A surface that normally holds single-stranded DNA poses an awkward chemical problem for a protein partner, because it mixes positive charges with exposed aromatic and aliphatic side chains. A binder has to cover the oily parts while leaving charged and polar groups with partners or with water. The target here was a single-stranded DNA-binding protein from Gammaproteobacteria, the site lay mostly on its strands, and the binder was a helical minibinder of 64 residues.

Target sequence: MASRGINKVILVGNLGQDPEVRYMPNSNAVTTLSIATSESWRDKQTGEMKEQTEWHRVVLFGKLAEVASEYLRKGSQVYIEGQLRTRKWQDQHGQDRYSTEVVVNVNGSMQMLGSRQHSGSPSSDRKA

Starting binder: QSEVERSVESFLARNPERFDDFKRAFRLYARGDSMSADDMFALALLTRPFSQEQLNFFYRRYVQ

All structures and effects on binding described here were computed from a model of the interface, and none was measured. Each trial was built on the running best and compared with it, beginning with the starting binder.

The first trial, Tyr29→Gln in the binder's second helix, was predicted to destabilize the complex. The tyrosine had lain against the target's Met24, Val30 and Phe61 and hydrogen-bonded to the backbone of Ala29 and Gly62. Glutamine can form hydrogen bonds but offers no broad ring, which may explain the loss. The model could not place this variant reliably, so its contacts were unknown.

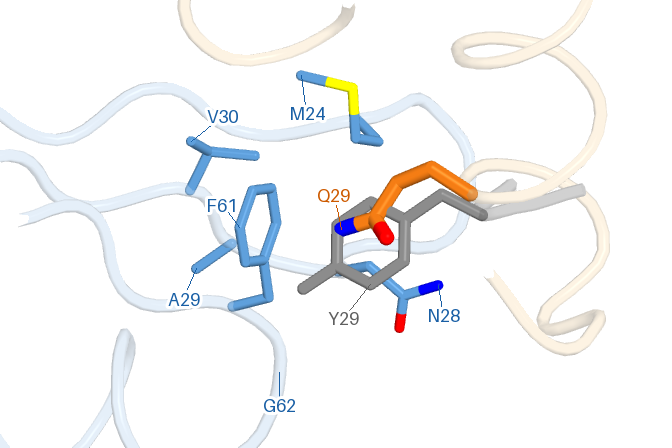
Tyr29→Gln near the target's Met24, Val30, Phe61 and Gly62, with the old side chain gray, the new one orange and target residues blue. In every panel, a dashed line is a polar contact in that particular model; the description keeps to bonds found in a majority of the models.

Arg31→Gln + Leu43→Phe + Tyr59→Trp gave a large predicted loss. The binder's Arg31 had only grazed the target's Asn26, whereas Leu43 had nestled against the target's Met24, Val30 and Phe61, and Tyr59 against its Pro25. Larger rings might have crowded these spots, but the binding arrangement was uncertain and no single replacement could be blamed.

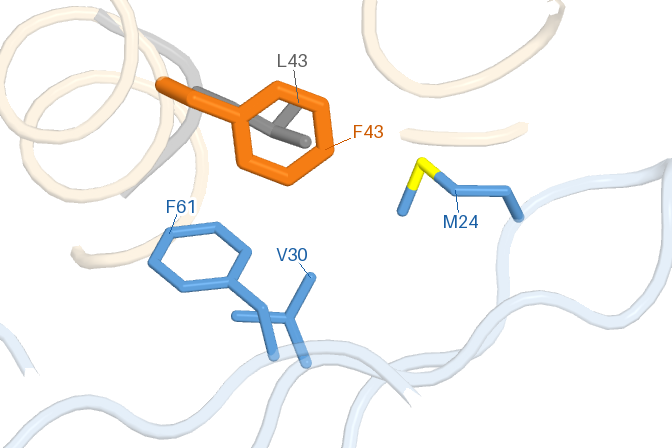
Leu43→Phe beside the target's Met24, Val30 and Phe61.

Ser51→Thr, in a binder loop, was predicted to be neutral and was not kept. Both side chains only brushed the target's Arg22, so the extra methyl group apparently had little to act on.

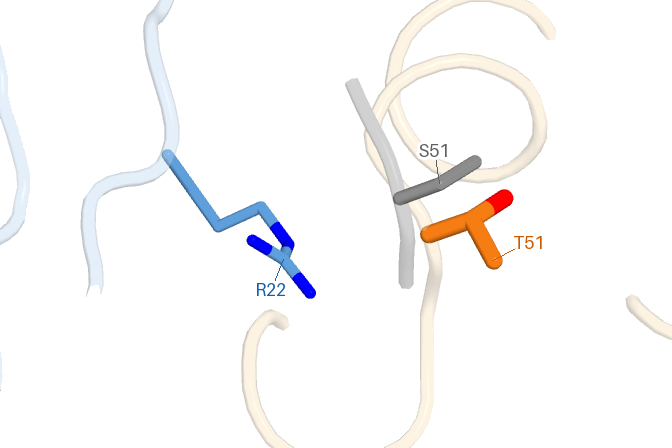
Ser51→Thr next to the target's Arg22.

With Ala37→Trp + Ala44→Asn, both in the third helix, the design was less likely to bind, by the model. The binder's Ala37 had sat at the fringe of the target's Gln83 and Arg85, and Ala44 had rested on its Val59. Either a bulky indole or a polar amide facing valine could have been the difficulty, but no dependable structure emerged to distinguish them.

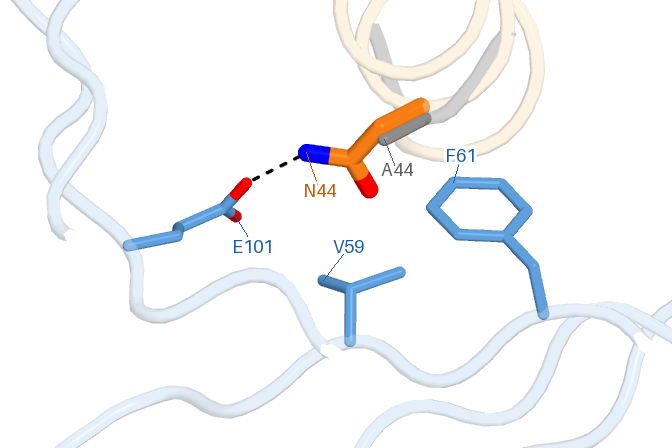
Ala44→Asn with the target's Val59, Phe61 and Glu101.

Ala30→Ser, in the second helix, was expected to help and became the running best. Serine kept the backbone hydrogen bond that alanine had made to the target's Asn26, and elsewhere the binder's Met35 came into contact with the target's Phe61. The hydroxyl showed no new partner, so any benefit may have been indirect.

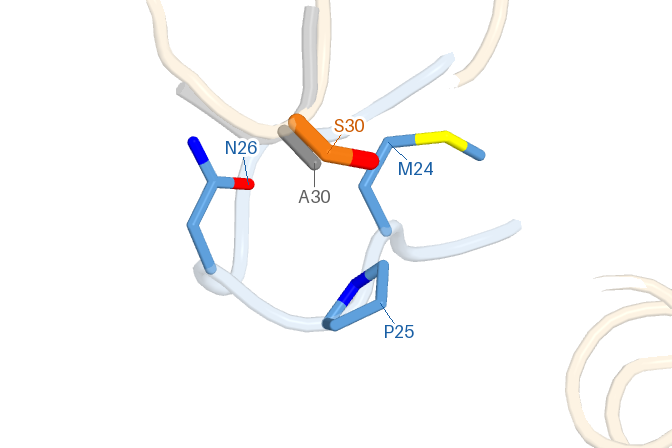
Ala30→Ser near the target's Met24, Pro25 and Asn26.

Tyr59→Arg, in the fourth helix, was predicted to be strongly deleterious, and the model no longer settled on a trustworthy arrangement. Tyrosine had leaned on the target's Pro25, a common pairing of an aromatic face with a proline ring. A flexible, charged chain was probably a poor substitute. Tryptophan had also appeared here in a losing combination, so there was no evidence that just any ring would serve.

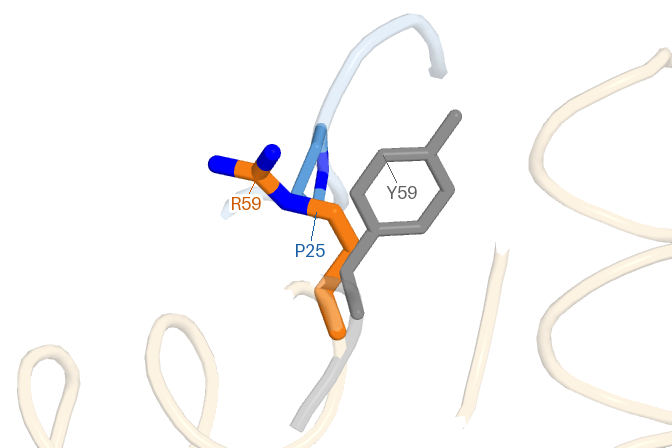
Tyr59→Arg opposite the target's Pro25.

For Arg18→Gln, in the second helix, the model predicted no real change, and the replacement was set aside. Glutamine preserved a hydrogen bond to the backbone of the target's Lys88 and removed a positive charge from beside its Arg87, which gained a salt bridge with the binder's Asp21. However, the binder's Tyr29, Leu43 and Arg48 each lost some contact, perhaps cancelling the advantage.

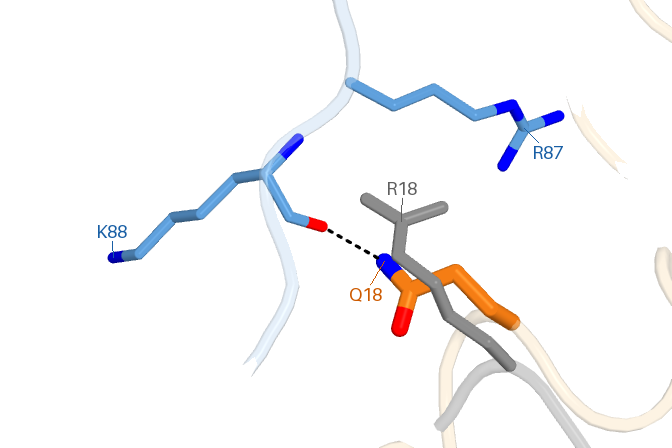
Arg18→Gln alongside the target's Arg87 and Lys88.

Gly32→Glu + Ala44→Glu was expected to hurt badly. The binder's Gly32, in a loop, had lain at the edge of the target's Asn26 and Asn28, and Ala44 against its Val59. A carboxylate at 44 might have been confined near that valine and the target's Glu101, while losing glycine might have strained the loop. Both ideas remained conjecture, since the variant could not be positioned with confidence.

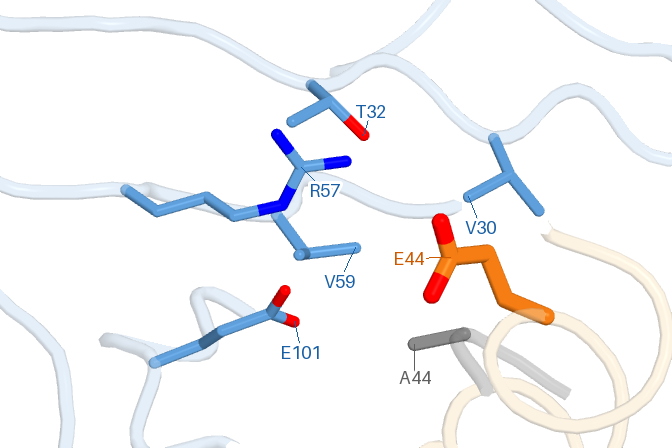
Ala44→Glu among the target's Val30, Thr32, Arg57, Val59 and Glu101.

Phe11→Met, in the first helix, brought a predicted loss. Methionine still touched the target's Trp89, as phenylalanine had, and the binder's Tyr29 lost its backbone hydrogen bond to the target's Asn26. A rigid ring may have suited the tryptophan better than a flexible chain, although the contacts alone did not establish this.

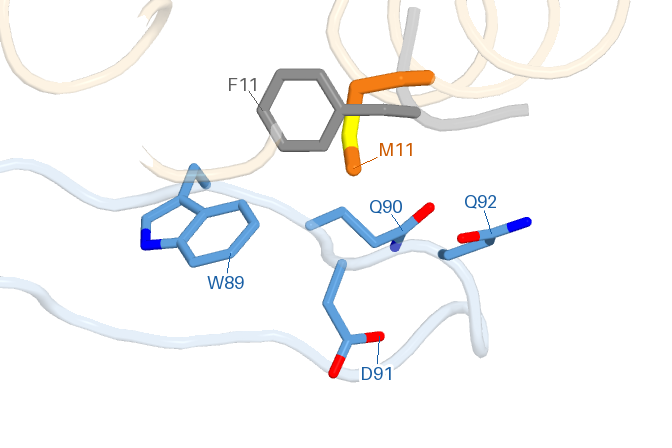
Phe11→Met by the target's Trp89, Gln90, Asp91 and Gln92.

Leu45→Phe, in the third helix, was predicted to stabilize the complex greatly and was carried forward. Leucine had touched the target's Arg87 and Trp89, whereas phenylalanine in this model engaged only Trp89. The binder's Phe41 shifted from the target's Thr86 and Arg87 toward Gln83 and Leu84, and its Arg48 reached the target's Ser99, although its Arg18 lost the bond to Lys88. Aromatic contact with the tryptophan, together with a reseated helix, plausibly accounted for the gain.

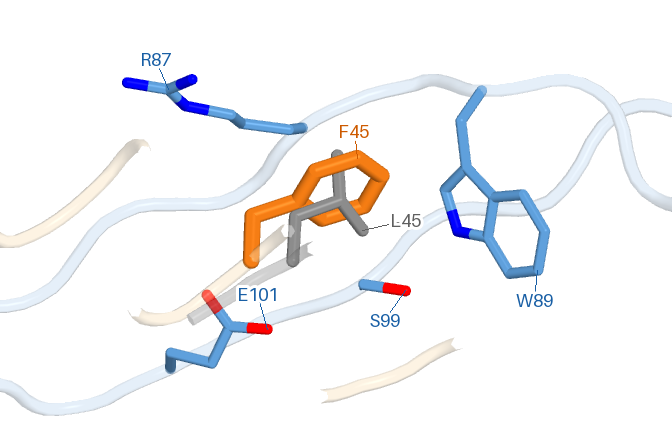
Leu45→Phe amid the target's Arg87, Trp89, Ser99 and Glu101.

Met40→His + Arg48→Val, both in the third helix, was predicted to be deleterious. Histidine retained methionine's contacts with the target's Phe61 and Asn105 but lost Val103. Valine still touched the target's Arg57 but gave up arginine's contact with Ser99 and salt bridge with Glu101. Either change could have contributed.

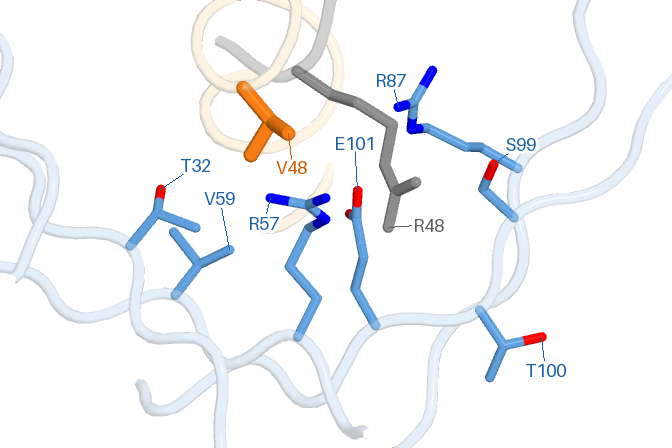
Arg48→Val with the target's Arg57, Ser99 and Glu101.

Arg48→Val alone also left the design less likely to bind, by the model, so the histidine was not needed for a loss. The salt bridge to the target's Glu101 again disappeared, as did contact between the binder's Phe11 and the target's Trp89. Removing a like charge from beside the target's Arg57 apparently did not repay the loss of arginine's reach and ion pairing.

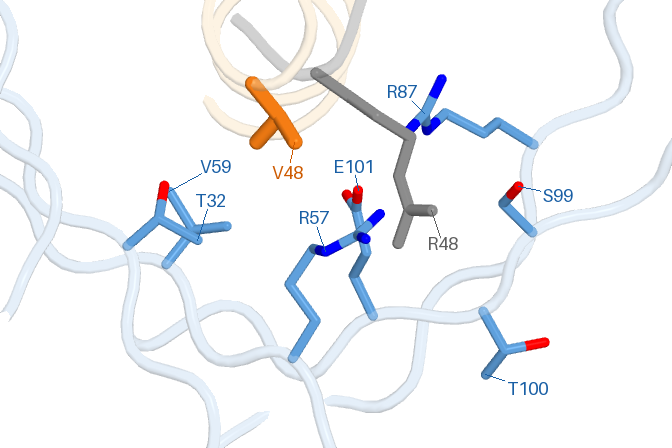
Arg48→Val facing the target's Thr32, Arg57, Val59 and Glu101.

Arg18→Gln + Ala37→Met produced a predicted gain, and both joined the running best. The binder's Gln18 hydrogen-bonded to the target's Arg87, where arginine had set like charges together, and to the backbone of Lys88. Met37 extended to the target's Gln83, Val103 and Asn105, a patch that alanine had hardly reached. The earlier neutral result for Gln18 might point to methionine, but it came before Phe45 was present, so the credit could not be divided.

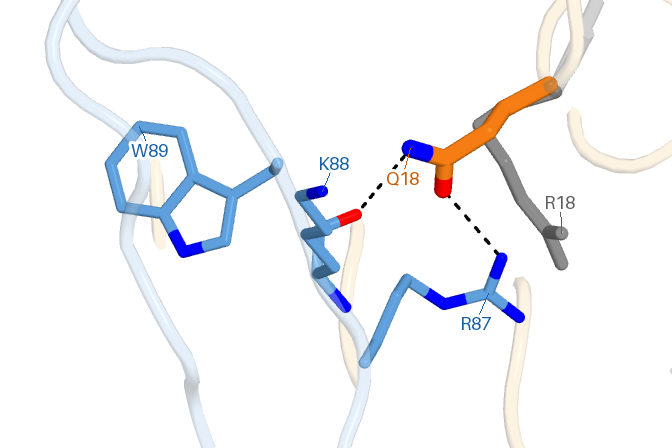
Arg18→Gln close to the target's Arg87, Lys88 and Trp89.

Arg48→Val, tried on this updated design, was expected to hurt. Arginine had by now added a hydrogen bond to the backbone of the target's Thr100, alongside its salt bridge with Glu101. Valine could supply neither, and the binder's Gln18 also lost its bond to the target's Arg87. The preference for arginine thus held across different backgrounds.

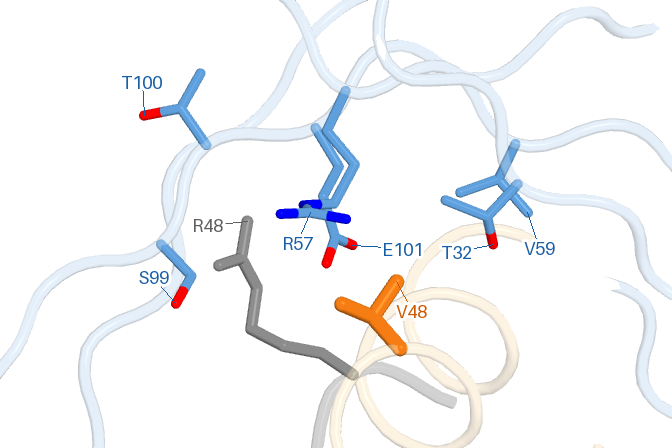
Arg48→Val near the target's Arg57, Ser99, Thr100 and Glu101.

Asn15→Gln + Pro49→Arg + Ser51→Thr was predicted to be beneficial, and all three were adopted. In the loop after the binder's first helix, the longer Gln15 kept asparagine's contact with the target's Trp89 and bond to the Gln90 backbone while lying more closely along Gln90. Arg49 met the target's Trp89, where proline had had no consistent partner, and arginine often associates favorably with aromatic rings. The binder's Arg48 also gained a hydrogen bond to the target's Ser99. Thr51 stayed peripheral and had been neutral before, making the other two the likelier contributors.

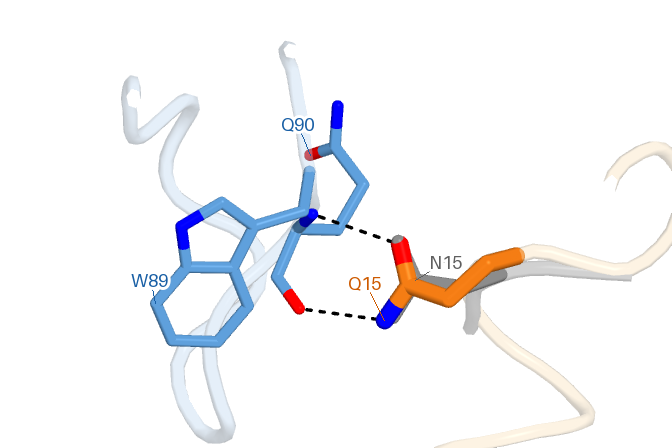
Asn15→Gln beside the target's Trp89 and Gln90.

After Arg14→Ala + Gln18→Val + Phe41→Met, the design was far less likely to bind, by the model. In the first helix, alanine lost arginine's hydrogen bonds to the backbone of the target's Gln90 and Asp91. Valine lost glutamine's bonds to the target's Arg87 and Lys88. In the third helix, methionine retained only the target's Arg85 from a patch that had included Gln83, Leu84 and Val103. Polar and nonpolar contacts thinned together, leaving the share of each replacement unknown.

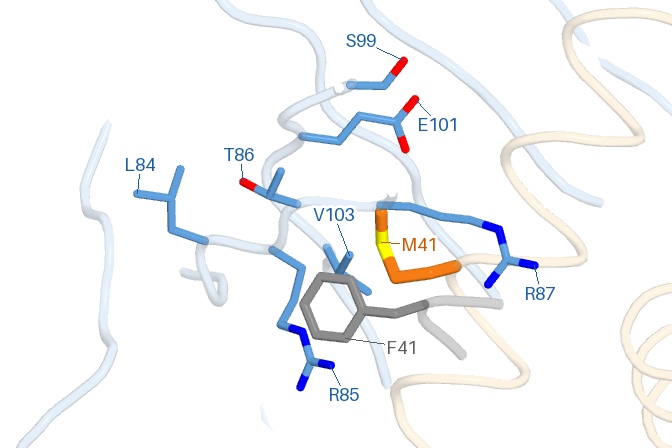
Phe41→Met over the target's Leu84, Arg85, Arg87 and Val103.

Phe45→Tyr was predicted to destabilize the complex severely. Both rings contacted the target's Arg87, Trp89 and Ser99, though elsewhere the binder's Phe11 parted from Trp89 and its Gln15 lost some contact with Gln90. These changes hardly explained so large an effect. One possibility was that the hydroxyl entered a confined space without a hydrogen-bond partner.

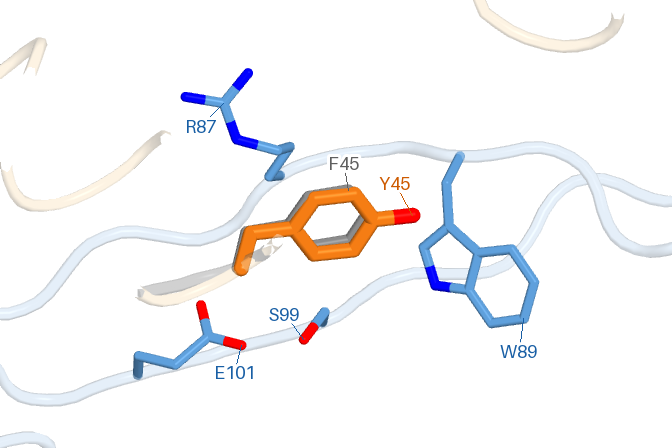
Phe45→Tyr surrounded by the target's Arg87, Trp89, Ser99 and Glu101.

Arg14→Met + Phe26→Leu + Met35→Ile was predicted to be neutral and was not retained. The binder's Met14 touched the target's Gln90 but made none of arginine's hydrogen bonds. Leu26 kept the target's Met24 while losing Pro25, and Ile35 preserved contact with its Phe61. Those lost contacts were apparently dispensable or offset, a reminder that a modelled hydrogen bond need not be essential.

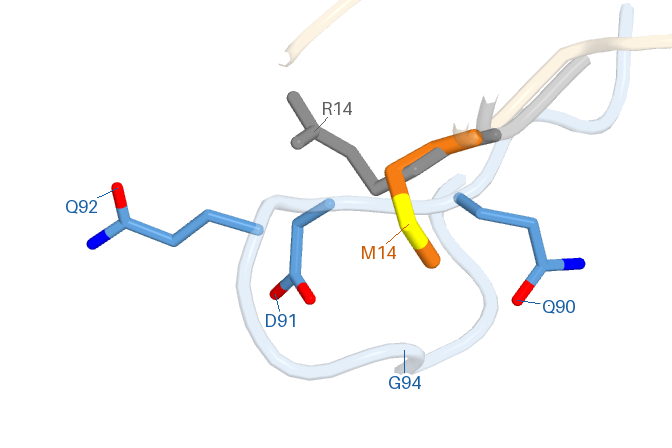
Arg14→Met near the target's Gln90, Asp91, Gln92 and Gly94.

The overall best design carried Asn15→Gln + Arg18→Gln + Ala30→Ser + Ala37→Met + Leu45→Phe + Pro49→Arg + Ser51→Thr. By the model, it was far more likely to bind than the starting binder, and its interface was predicted with confidence.

Final binder: QSEVERSVESFLARQPEQFDDFKRAFRLYSRGDSMSMDDMFALAFLTRRFTQEQLNFFYRRYVQ

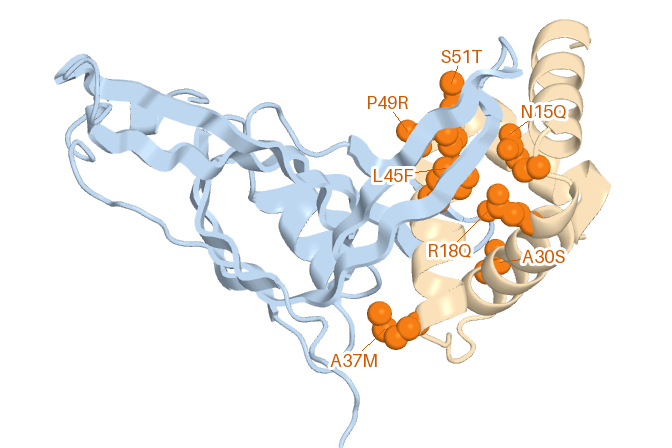
The whole final complex, with the target pale blue, the binder pale orange and side chains that differ from the start as orange spheres.

The predictions favored aromatic side chains over the target's exposed nonpolar patches. Around the target's Trp89, they preferred phenylalanine at binder positions 11 and 45, with Gln15 and Arg49 accepted as a group with Thr51. Across the site, they favored the binder's Tyr29 against the target's Met24, Val30 and Phe61, and its Tyr59 against Pro25. The binder's Met37, Met40, Phe41, Leu43 and small Ala44 covered the strands between, although these positions were only changed in combinations.

Among polar contacts, the clearest preference was for the binder's Arg48, long and positive enough to pair with the target's Glu101 despite the nearby Arg57. The best design also had Asp38 paired with the target's Arg85, an uncharged Gln18 beside its Arg87, and Ser30 near its Asn26. Binder positions 14, 26, 35 and 51 appeared more tolerant. The predictions argued against glutamine at 29, arginine at 59, methionine at 11, valine at 48 and, less certainly, larger polar side chains at 44. At position 45, they favored a plain phenyl ring and strongly disfavored adding a hydroxyl to it.